Engineer: The target is a bacterial protein with a MerR-type helix-turn-helix domain, and the binder is a nanobody.

Target sequence: MGHNDPVFAIGIVAHMCGVHQQTLRNYERWELVIPQRSSGGTRLYSNRDVELIKQILRWKDEFGLNLAGIEVMSKLLNRINRLEAHVEDLTVEIVRLREGNTQTRLPG

Starting nanobody: QLQLVESGGGLVQAGGSMRLSCAASRNIITYEVGWHRQAPGKQRELVAKILLVFPYYADSVKGRFTISRDNTKNTVYLQMNSLKVEDTAVYYCAAWRFVTFDEYWGQGTQVTVSS

Structure prediction before any mutation:
């Protein structure tokens, strides 16, 4: 069963995480955890979704963040990760260009 | 991928202080980074961790230990004051990446507190 495969109905996830189903609906409304939907419209959560829910709960309990703080934190962390990936791509390109220059044949 | 190297451990008398360092092989600004410890015959336990500017401490170390980070050096520190014999353990640096949930662990550094 794949990590991203939608497996769990909302009631099961609520029980697994020790929260009310409305909490999970709020996480969806805030776009923090967006489950897939079955053909009948039922919310189906993946293992990755469950890990995200547990992370949100840890942030609330351990760092004292409210839902708005978690939403901002998540967006900022994702933005930073995207920027770091872009910097890495540019760094690889710079190395590639420098290797081309340093391989210039010396007259001699 | 991400490598973590602990340093600063050793022998210290009870009541003394020690600072552990965890150097990362790359930028860790978006990682949750922290310290776990394992005493002989006991389970590994969380000591402290930090995400951005938000620290968390186990009850057993609150007020005695301070976690901090220097992102320009990709390094996280654990300042340990008022050390007790019970703090004797191997201390491991660990990092957890939010997006992928990957876990990374250092090799550990021994801290021994003598009476």
């Amino acid at each position: 069963m794949g990590h991203n495969d939608p497996v769990f109905a909302i009631g099961i996830v609520a029980h697994m995480c020790g929260v009310h189903q409305q909490t999970l609906r709020n996480y969806e409304r805030w776009e923090l955890v967006i489950p897939q939907r079955s053909s009948g419209g039922t919310r189906l959560y993946s293992n990755r979704d469950v890990e995200l829910i547990k992370q949100i709960l840890r942030w609330k309990d351990e760092f004292g963040l409210n839902l708005a703080g978690i939403e901002v934190m998540s967006k900022l962390l994702n933005r930073i990760n995207r920027l770091e990936a872009h910097v890495e791509d540019l760094t690889v390109e710079i190395v590639r260009l420098r290797e081309g220059n340093t391989q210039t044949r010396l007259p001699g | 991928q991400l490598q973590l190297v602990e340093s600063g451990g050793g022998l210290v008398q009870a009541g003394g202080s020690m600072r552990l360092s965890c150097a990362a092989s790359r930028n860790i600004i978006t990682y949750e980074v922290g310290w776990h410890r394992q005493a002989p015959g006991k389970q590994r336990e969380l000591v402290a961790k930090i995400l951005l500017v938000f620290p968390y401490y186990a009850d057993s170390v609150k007020g005695r230990f301070t976690i901090s980070r220097d992102n320009t050096k990709n390094t996280v520190y654990l300042q340990m004051n008022s050390l007790k014999v019970e703090d004797t353990a191997v201390y491991y640096c660990a990092a957890w990446r939010f997006v992928t949930f990957d876990e990374y662990w250092g090799q550990g550094t021994q801290v021994t507190v003598s009476s």

What is the site like?

Analyst: It is mostly helical, with target Trp59, Phe63, Met73 and Leu77 forming a hydrophobic patch among polar and charged residues. All structures here are predictions, and effects on binding are computed from them rather than measured. Numbering runs sequentially along each chain, without an antibody scheme.

Engineer: Binder Arg26, in CDR1, forms a salt bridge with target Glu88. Will the target be bound less tightly after Arg26→Ser?

Analyst: No, about equally tightly, by prediction. Serine makes no lasting contact, so the salt bridge seems dispensable. The starting nanobody remains the best design so far.

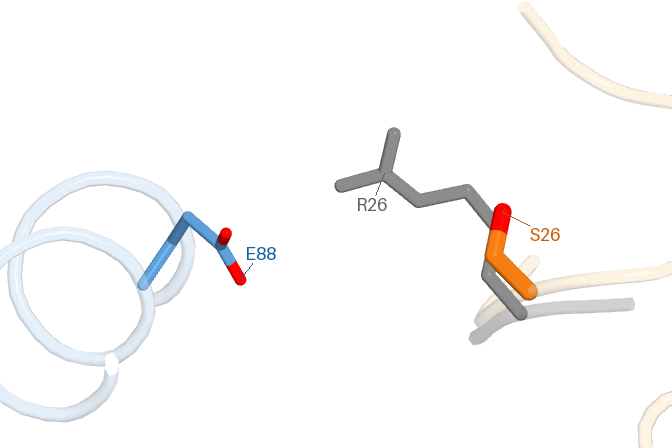
Arg26→Ser with target Glu88, showing the old side chain in gray, the new one in orange and the target residue in blue. These views use one predicted model apiece and draw its polar contacts as dashes; the description keeps to bonds found in a majority of the models.

Engineer: Binder Leu52, in CDR2, rests against target Met73 and Leu77. Does Leu52→Trp weaken or strengthen binding?

Analyst: It greatly weakens predicted binding. The design has no reliable placement on the target, perhaps because the indole is too bulky for the space leucine fills.

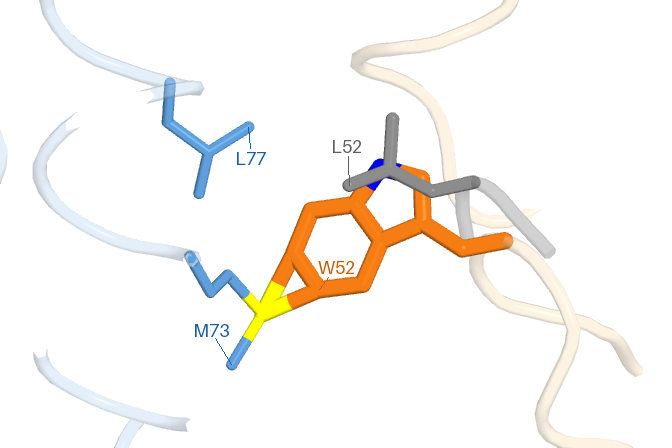
Binder Leu52→Trp with target Met73 and Leu77.

Engineer: In CDR3, binder Phe98 touches target Leu52, Gln55, Trp59 and Leu77. Is Phe98→Ser harmful or helpful?

Analyst: Harmful, according to the prediction. The pose becomes uncertain, and a small polar side chain probably leaves this largely hydrophobic surface poorly covered.

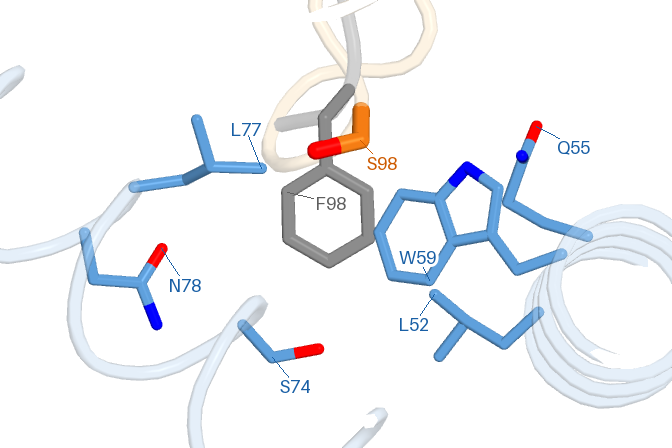
Phe98→Ser with target Leu52, Gln55, Trp59, Ser74, Leu77 and Asn78.

Engineer: Binder Thr30, in CDR1, lies against target Leu77, Ile80 and Asn81, and hydrogen-bonds to that asparagine. If the binder carried Thr30→Leu, would binding get stronger?

Analyst: No, it is expected to weaken sharply instead, and no dependable pose emerges. Leucine is longer and lacks the hydroxyl, so either crowding or lost polarity could be responsible.

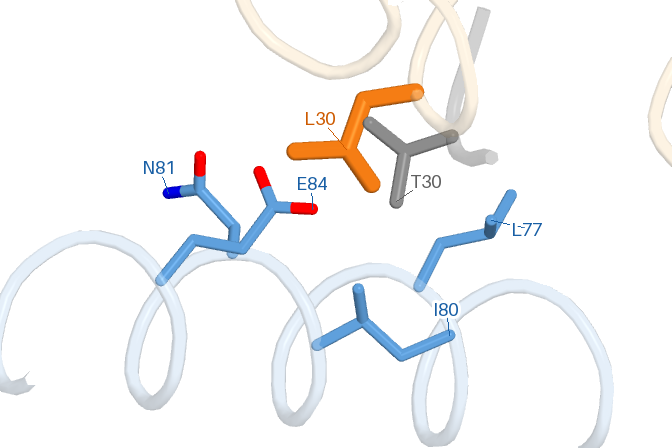
Thr30→Leu with target Leu77, Ile80, Asn81 and Glu84.

Engineer: Binder Leu51, in CDR2, meets target Trp59, Phe63 and Met73. Is the Leu51→Ile design an improvement over the best design so far?

Analyst: No, its predicted binding is on par. Isoleucine keeps Phe63 and Met73 and trades Trp59 for target Leu77, while binder Leu52 loses touch with Met73. An equally sized hydrophobe seems to serve similarly, and leucine stays.

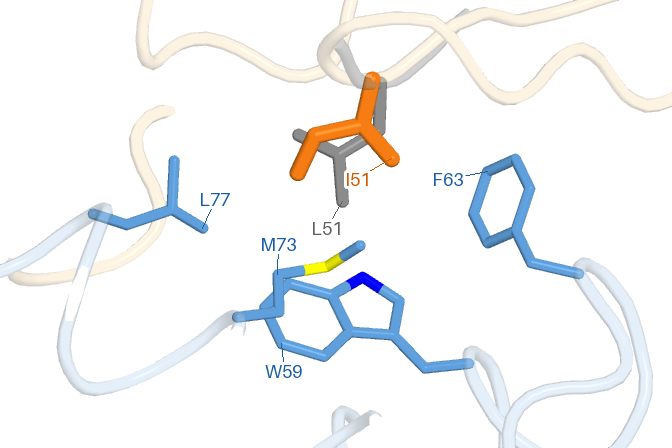
Leu51→Ile with target Trp59, Phe63, Met73 and Leu77.

Engineer: Binder Phe101, in CDR3, sits against target Glu51 and Leu52. Will the target be bound less tightly after Phe101→Trp?

Analyst: Yes, less tightly, as modelled. Tryptophan keeps both contacts and reaches target Arg48, and binder Glu32 gains a hydrogen bond to target Trp59. However, binder Phe98 loses target Leu52 and Gln55, and binder Val99 loses its backbone hydrogen bond to Arg48. The larger ring may unsettle the rest of the loop.

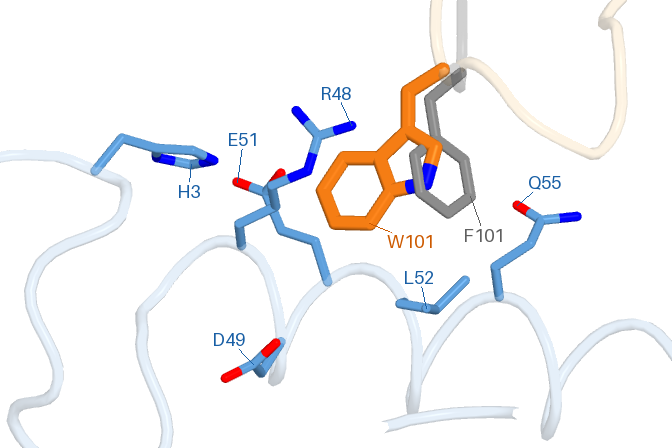
Phe101→Trp with target His3, Arg48, Asp49, Glu51, Leu52 and Gln55.

Engineer: Back at binder Leu52, next to target Met73 and Leu77, does Leu52→Arg weaken or strengthen binding?

Analyst: It weakens computed binding severely, leaving the pose unresolved. A long, charged side chain likely suits those nonpolar partners poorly. Together with the tryptophan result, this suggests a position that needs a modestly sized hydrophobe.

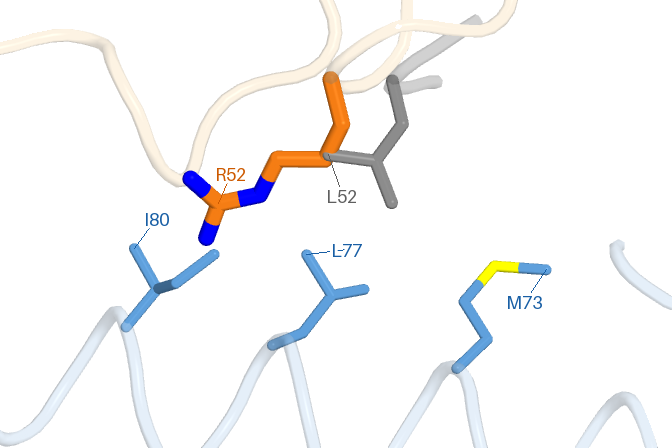
Binder Leu52→Arg with target Met73, Leu77 and Ile80.

Engineer: Binder Ile29, in CDR1, only grazes target Glu84. Is Ile29→Leu harmful or helpful?

Analyst: Neither, judging by the prediction. Leucine meets target Ile80, and binder Phe101 picks up target Gln55, but these contacts seem to add little. The starting nanobody is still the best design so far.

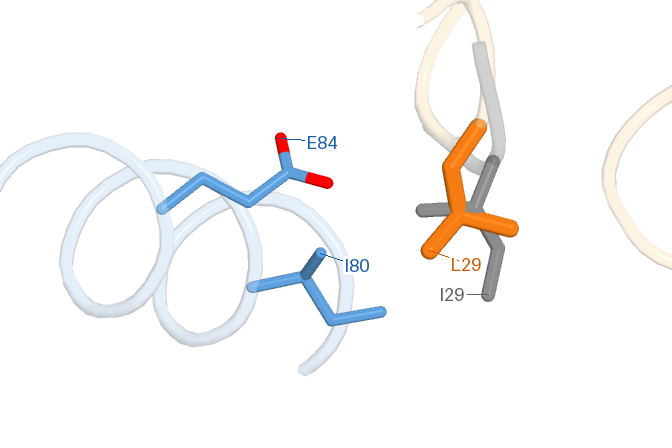
Ile29→Leu with target Ile80 and Glu84.

Engineer: Binder Phe98 has its ring against target Leu52, Gln55, Trp59 and Leu77. If the binder carried Phe98→Val, would binding get stronger?

Analyst: Yes, it is predicted to get stronger. Valine retains the packing against Trp59 and Leu77. Elsewhere, binder Glu32 and Arg97 gain hydrogen bonds to target Trp59 and Asn81 respectively, and binder Val99 meets target Asn78. Binder Thr30 lets go of Asn81, and binder Trp96 of Gln55. A compact side chain may let the loop settle while preserving the hydrophobic contact that serine cannot offer. This replacement is carried forward.

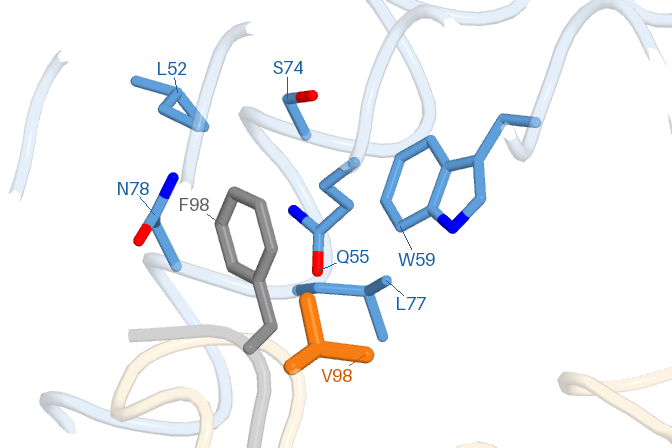
Phe98→Val with target Leu52, Gln55, Trp59, Ser74, Leu77 and Asn78.

Engineer: In that design, binder Phe101 touches target Arg48, Glu51, Leu52 and Gln55. Is Phe101→Leu an improvement over the best design so far?

Analyst: No, it is a step backward in predicted binding. Leucine reaches only Glu51, presumably because it lacks the broad face with which the ring spans this stretch of helix.

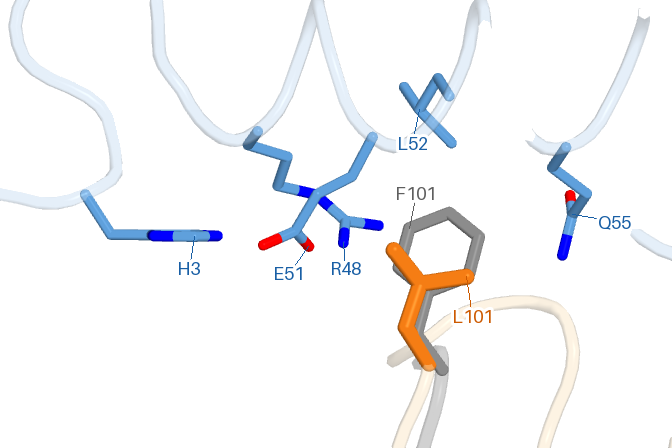
Phe101→Leu with target His3, Arg48, Glu51, Leu52 and Gln55.

Engineer: Binder Phe54, in CDR2, nestles against target Phe63, Leu65 and Met73. Will the target be bound less tightly after Phe54→Tyr?

Analyst: Yes, far less tightly in the prediction, with no trustworthy pose. The only addition is a hydroxyl, which may lack room or a hydrogen-bond partner among these nonpolar residues.

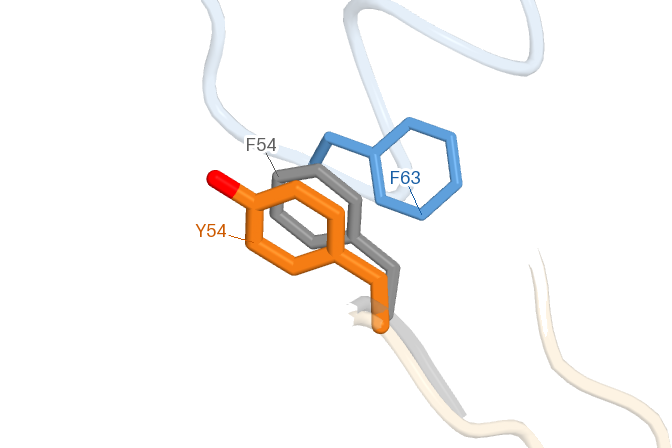
Phe54→Tyr with target Phe63, the old binder laid onto the new pose.

Engineer: At the same contact with target Phe63, Leu65 and Met73, does binder Phe54→Leu weaken or strengthen binding?

Analyst: It weakens modelled binding greatly, and the arrangement of the complex is again uncertain. Hydrophobicity alone seems insufficient, so the size and flat shape of the phenyl ring probably matter.

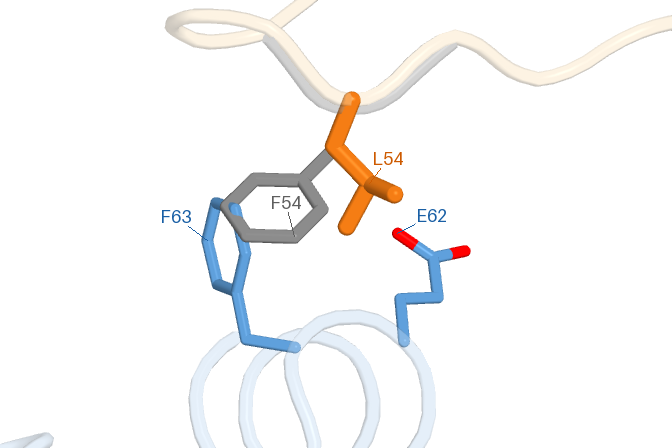
Phe54→Leu with target Glu62 and Phe63, the old binder overlaid on the new pose.

Engineer: Binder Tyr56, also in CDR2, leans on target Glu62 and Phe63. Is Tyr56→Asp harmful or helpful?

Analyst: Very harmful, by prediction, and the binder cannot be placed with confidence. The replacement removes an aromatic surface and would bring a negative charge near Glu62, and either could contribute.

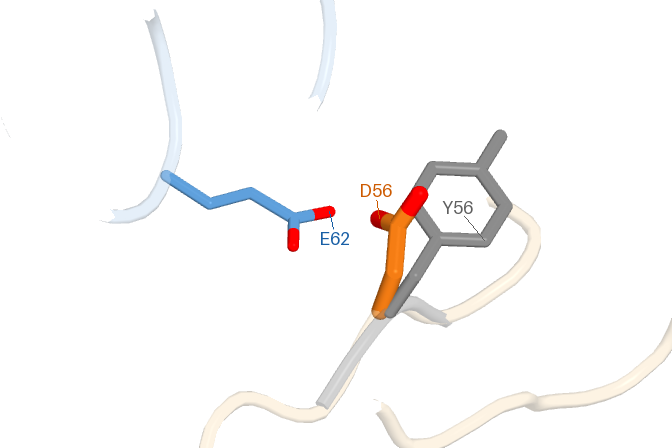
Tyr56→Asp with target Glu62, the old binder superimposed on the new pose.

Engineer: Binder Leu51 now contacts target Trp59, Phe63, Met73 and Leu77. If the binder carried Leu51→Phe, would binding get stronger?

Analyst: No, it is expected to weaken instead. The ring keeps the same partners, but binder Val98 loses Leu77, and binder Val99 shifts from target Asn78 to Leu77. Since isoleucine is tolerated here, the likely trouble is extra bulk disturbing CDR3.

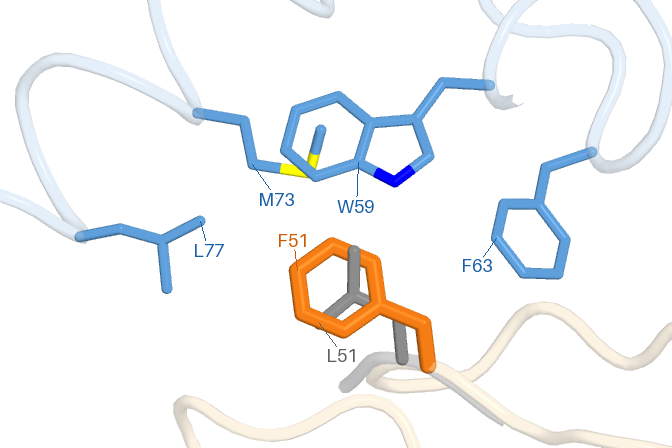
Leu51→Phe with target Trp59, Phe63, Met73 and Leu77.

Engineer: Binder Phe101 still spans target Arg48, Glu51, Leu52 and Gln55. Does the Phe101→His design improve on the best design so far?

Analyst: No, it is predicted to be a large step backward, with no convincing pose. Histidine is smaller and more polar. Taken with leucine and tryptophan, it points to a preference for a nonpolar ring of phenylalanine's size.

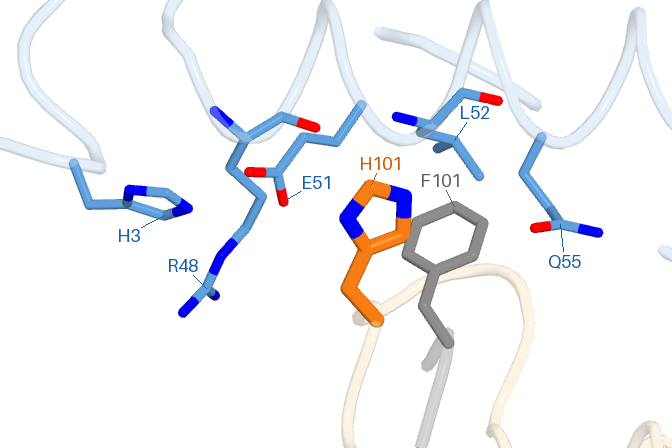
Phe101→His with target His3, Arg48, Glu51, Leu52 and Gln55.

Engineer: Binder Arg97, in CDR3, hydrogen-bonds to target Asn81. Will the target be bound less tightly after Arg97→His?

Analyst: No, far more tightly, as computed. Histidine keeps the hydrogen bond and also packs against Asn81. A shorter, less flexible side chain may hold that contact more easily, though so small a change in contacts hardly explains the size of the gain. This replacement is carried forward with Val98.

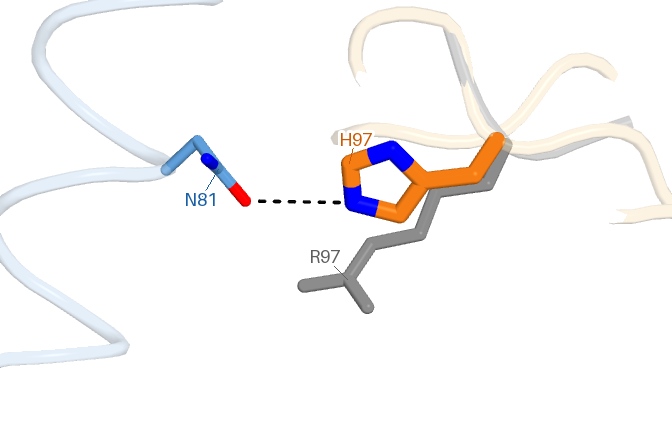
Arg97→His with target Asn81.

Engineer: Binder Asn27, in CDR1, just brushes target Glu84. Does Asn27→Pro weaken or strengthen binding?

Analyst: Neither; predicted binding is about steady. Proline makes the same glancing contact, so this position probably contributes little, and asparagine stays.

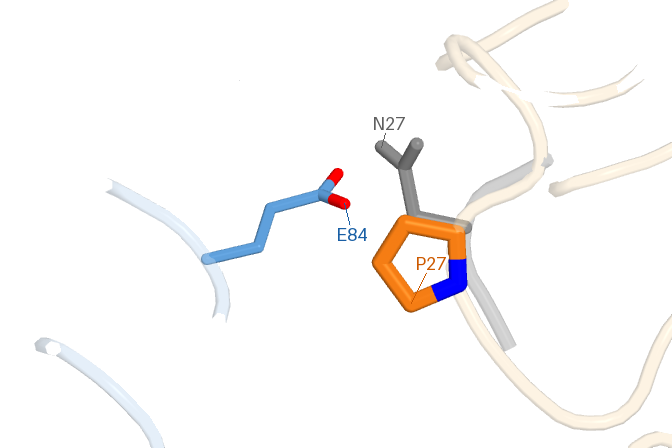
Asn27→Pro with target Glu84.

Engineer: Which design is best overall?

Analyst: The one with Phe98→Val and Arg97→His. It has a confidently modelled interface and is predicted to bind far better than the starting nanobody.

Final sequence: QLQLVESGGGLVQAGGSMRLSCAASRNIITYEVGWHRQAPGKQRELVAKILLVFPYYADSVKGRFTISRDNTKNTVYLQMNSLKVEDTAVYYCAAWHVVTFDEYWGQGTQVTVSS

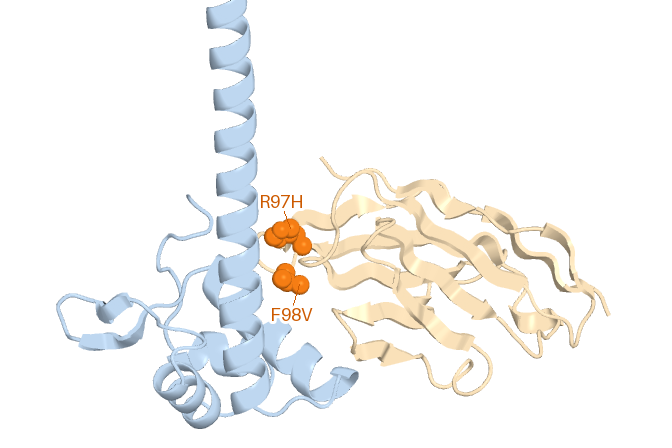
The whole final complex, with the target pale blue, the binder pale orange and the side chains that differ from the start as orange spheres.

Engineer: What does this target want from a binder?

Analyst: The predictions favor closely fitted hydrophobic side chains over target Trp59, Phe63, Met73 and Leu77. In the binder's CDR2, that means leucine or isoleucine at 51, leucine at 52 and phenylalanine at 54, with Tyr56 lying against target Glu62 and Phe63.

In CDR3, they favor histidine at 97 to hydrogen-bond with target Asn81, a compact valine at 98, and phenylalanine at 101 across target Arg48, Glu51, Leu52 and Gln55. In CDR1, the small threonine at 30 is preferred to leucine, while positions 26, 27 and 29 tolerate the replacements tried.

The predictions argue against extra bulk at binder positions 30, 51, 52 and 101, against arginine at 52 or aspartate at 56, and against more polar side chains at 54, 98 and 101. They also disfavor trading the rings at 54 and 101 for leucine. Going smaller helps at 98 only with the nonpolar replacement, so size and chemistry seem to need matching at each position.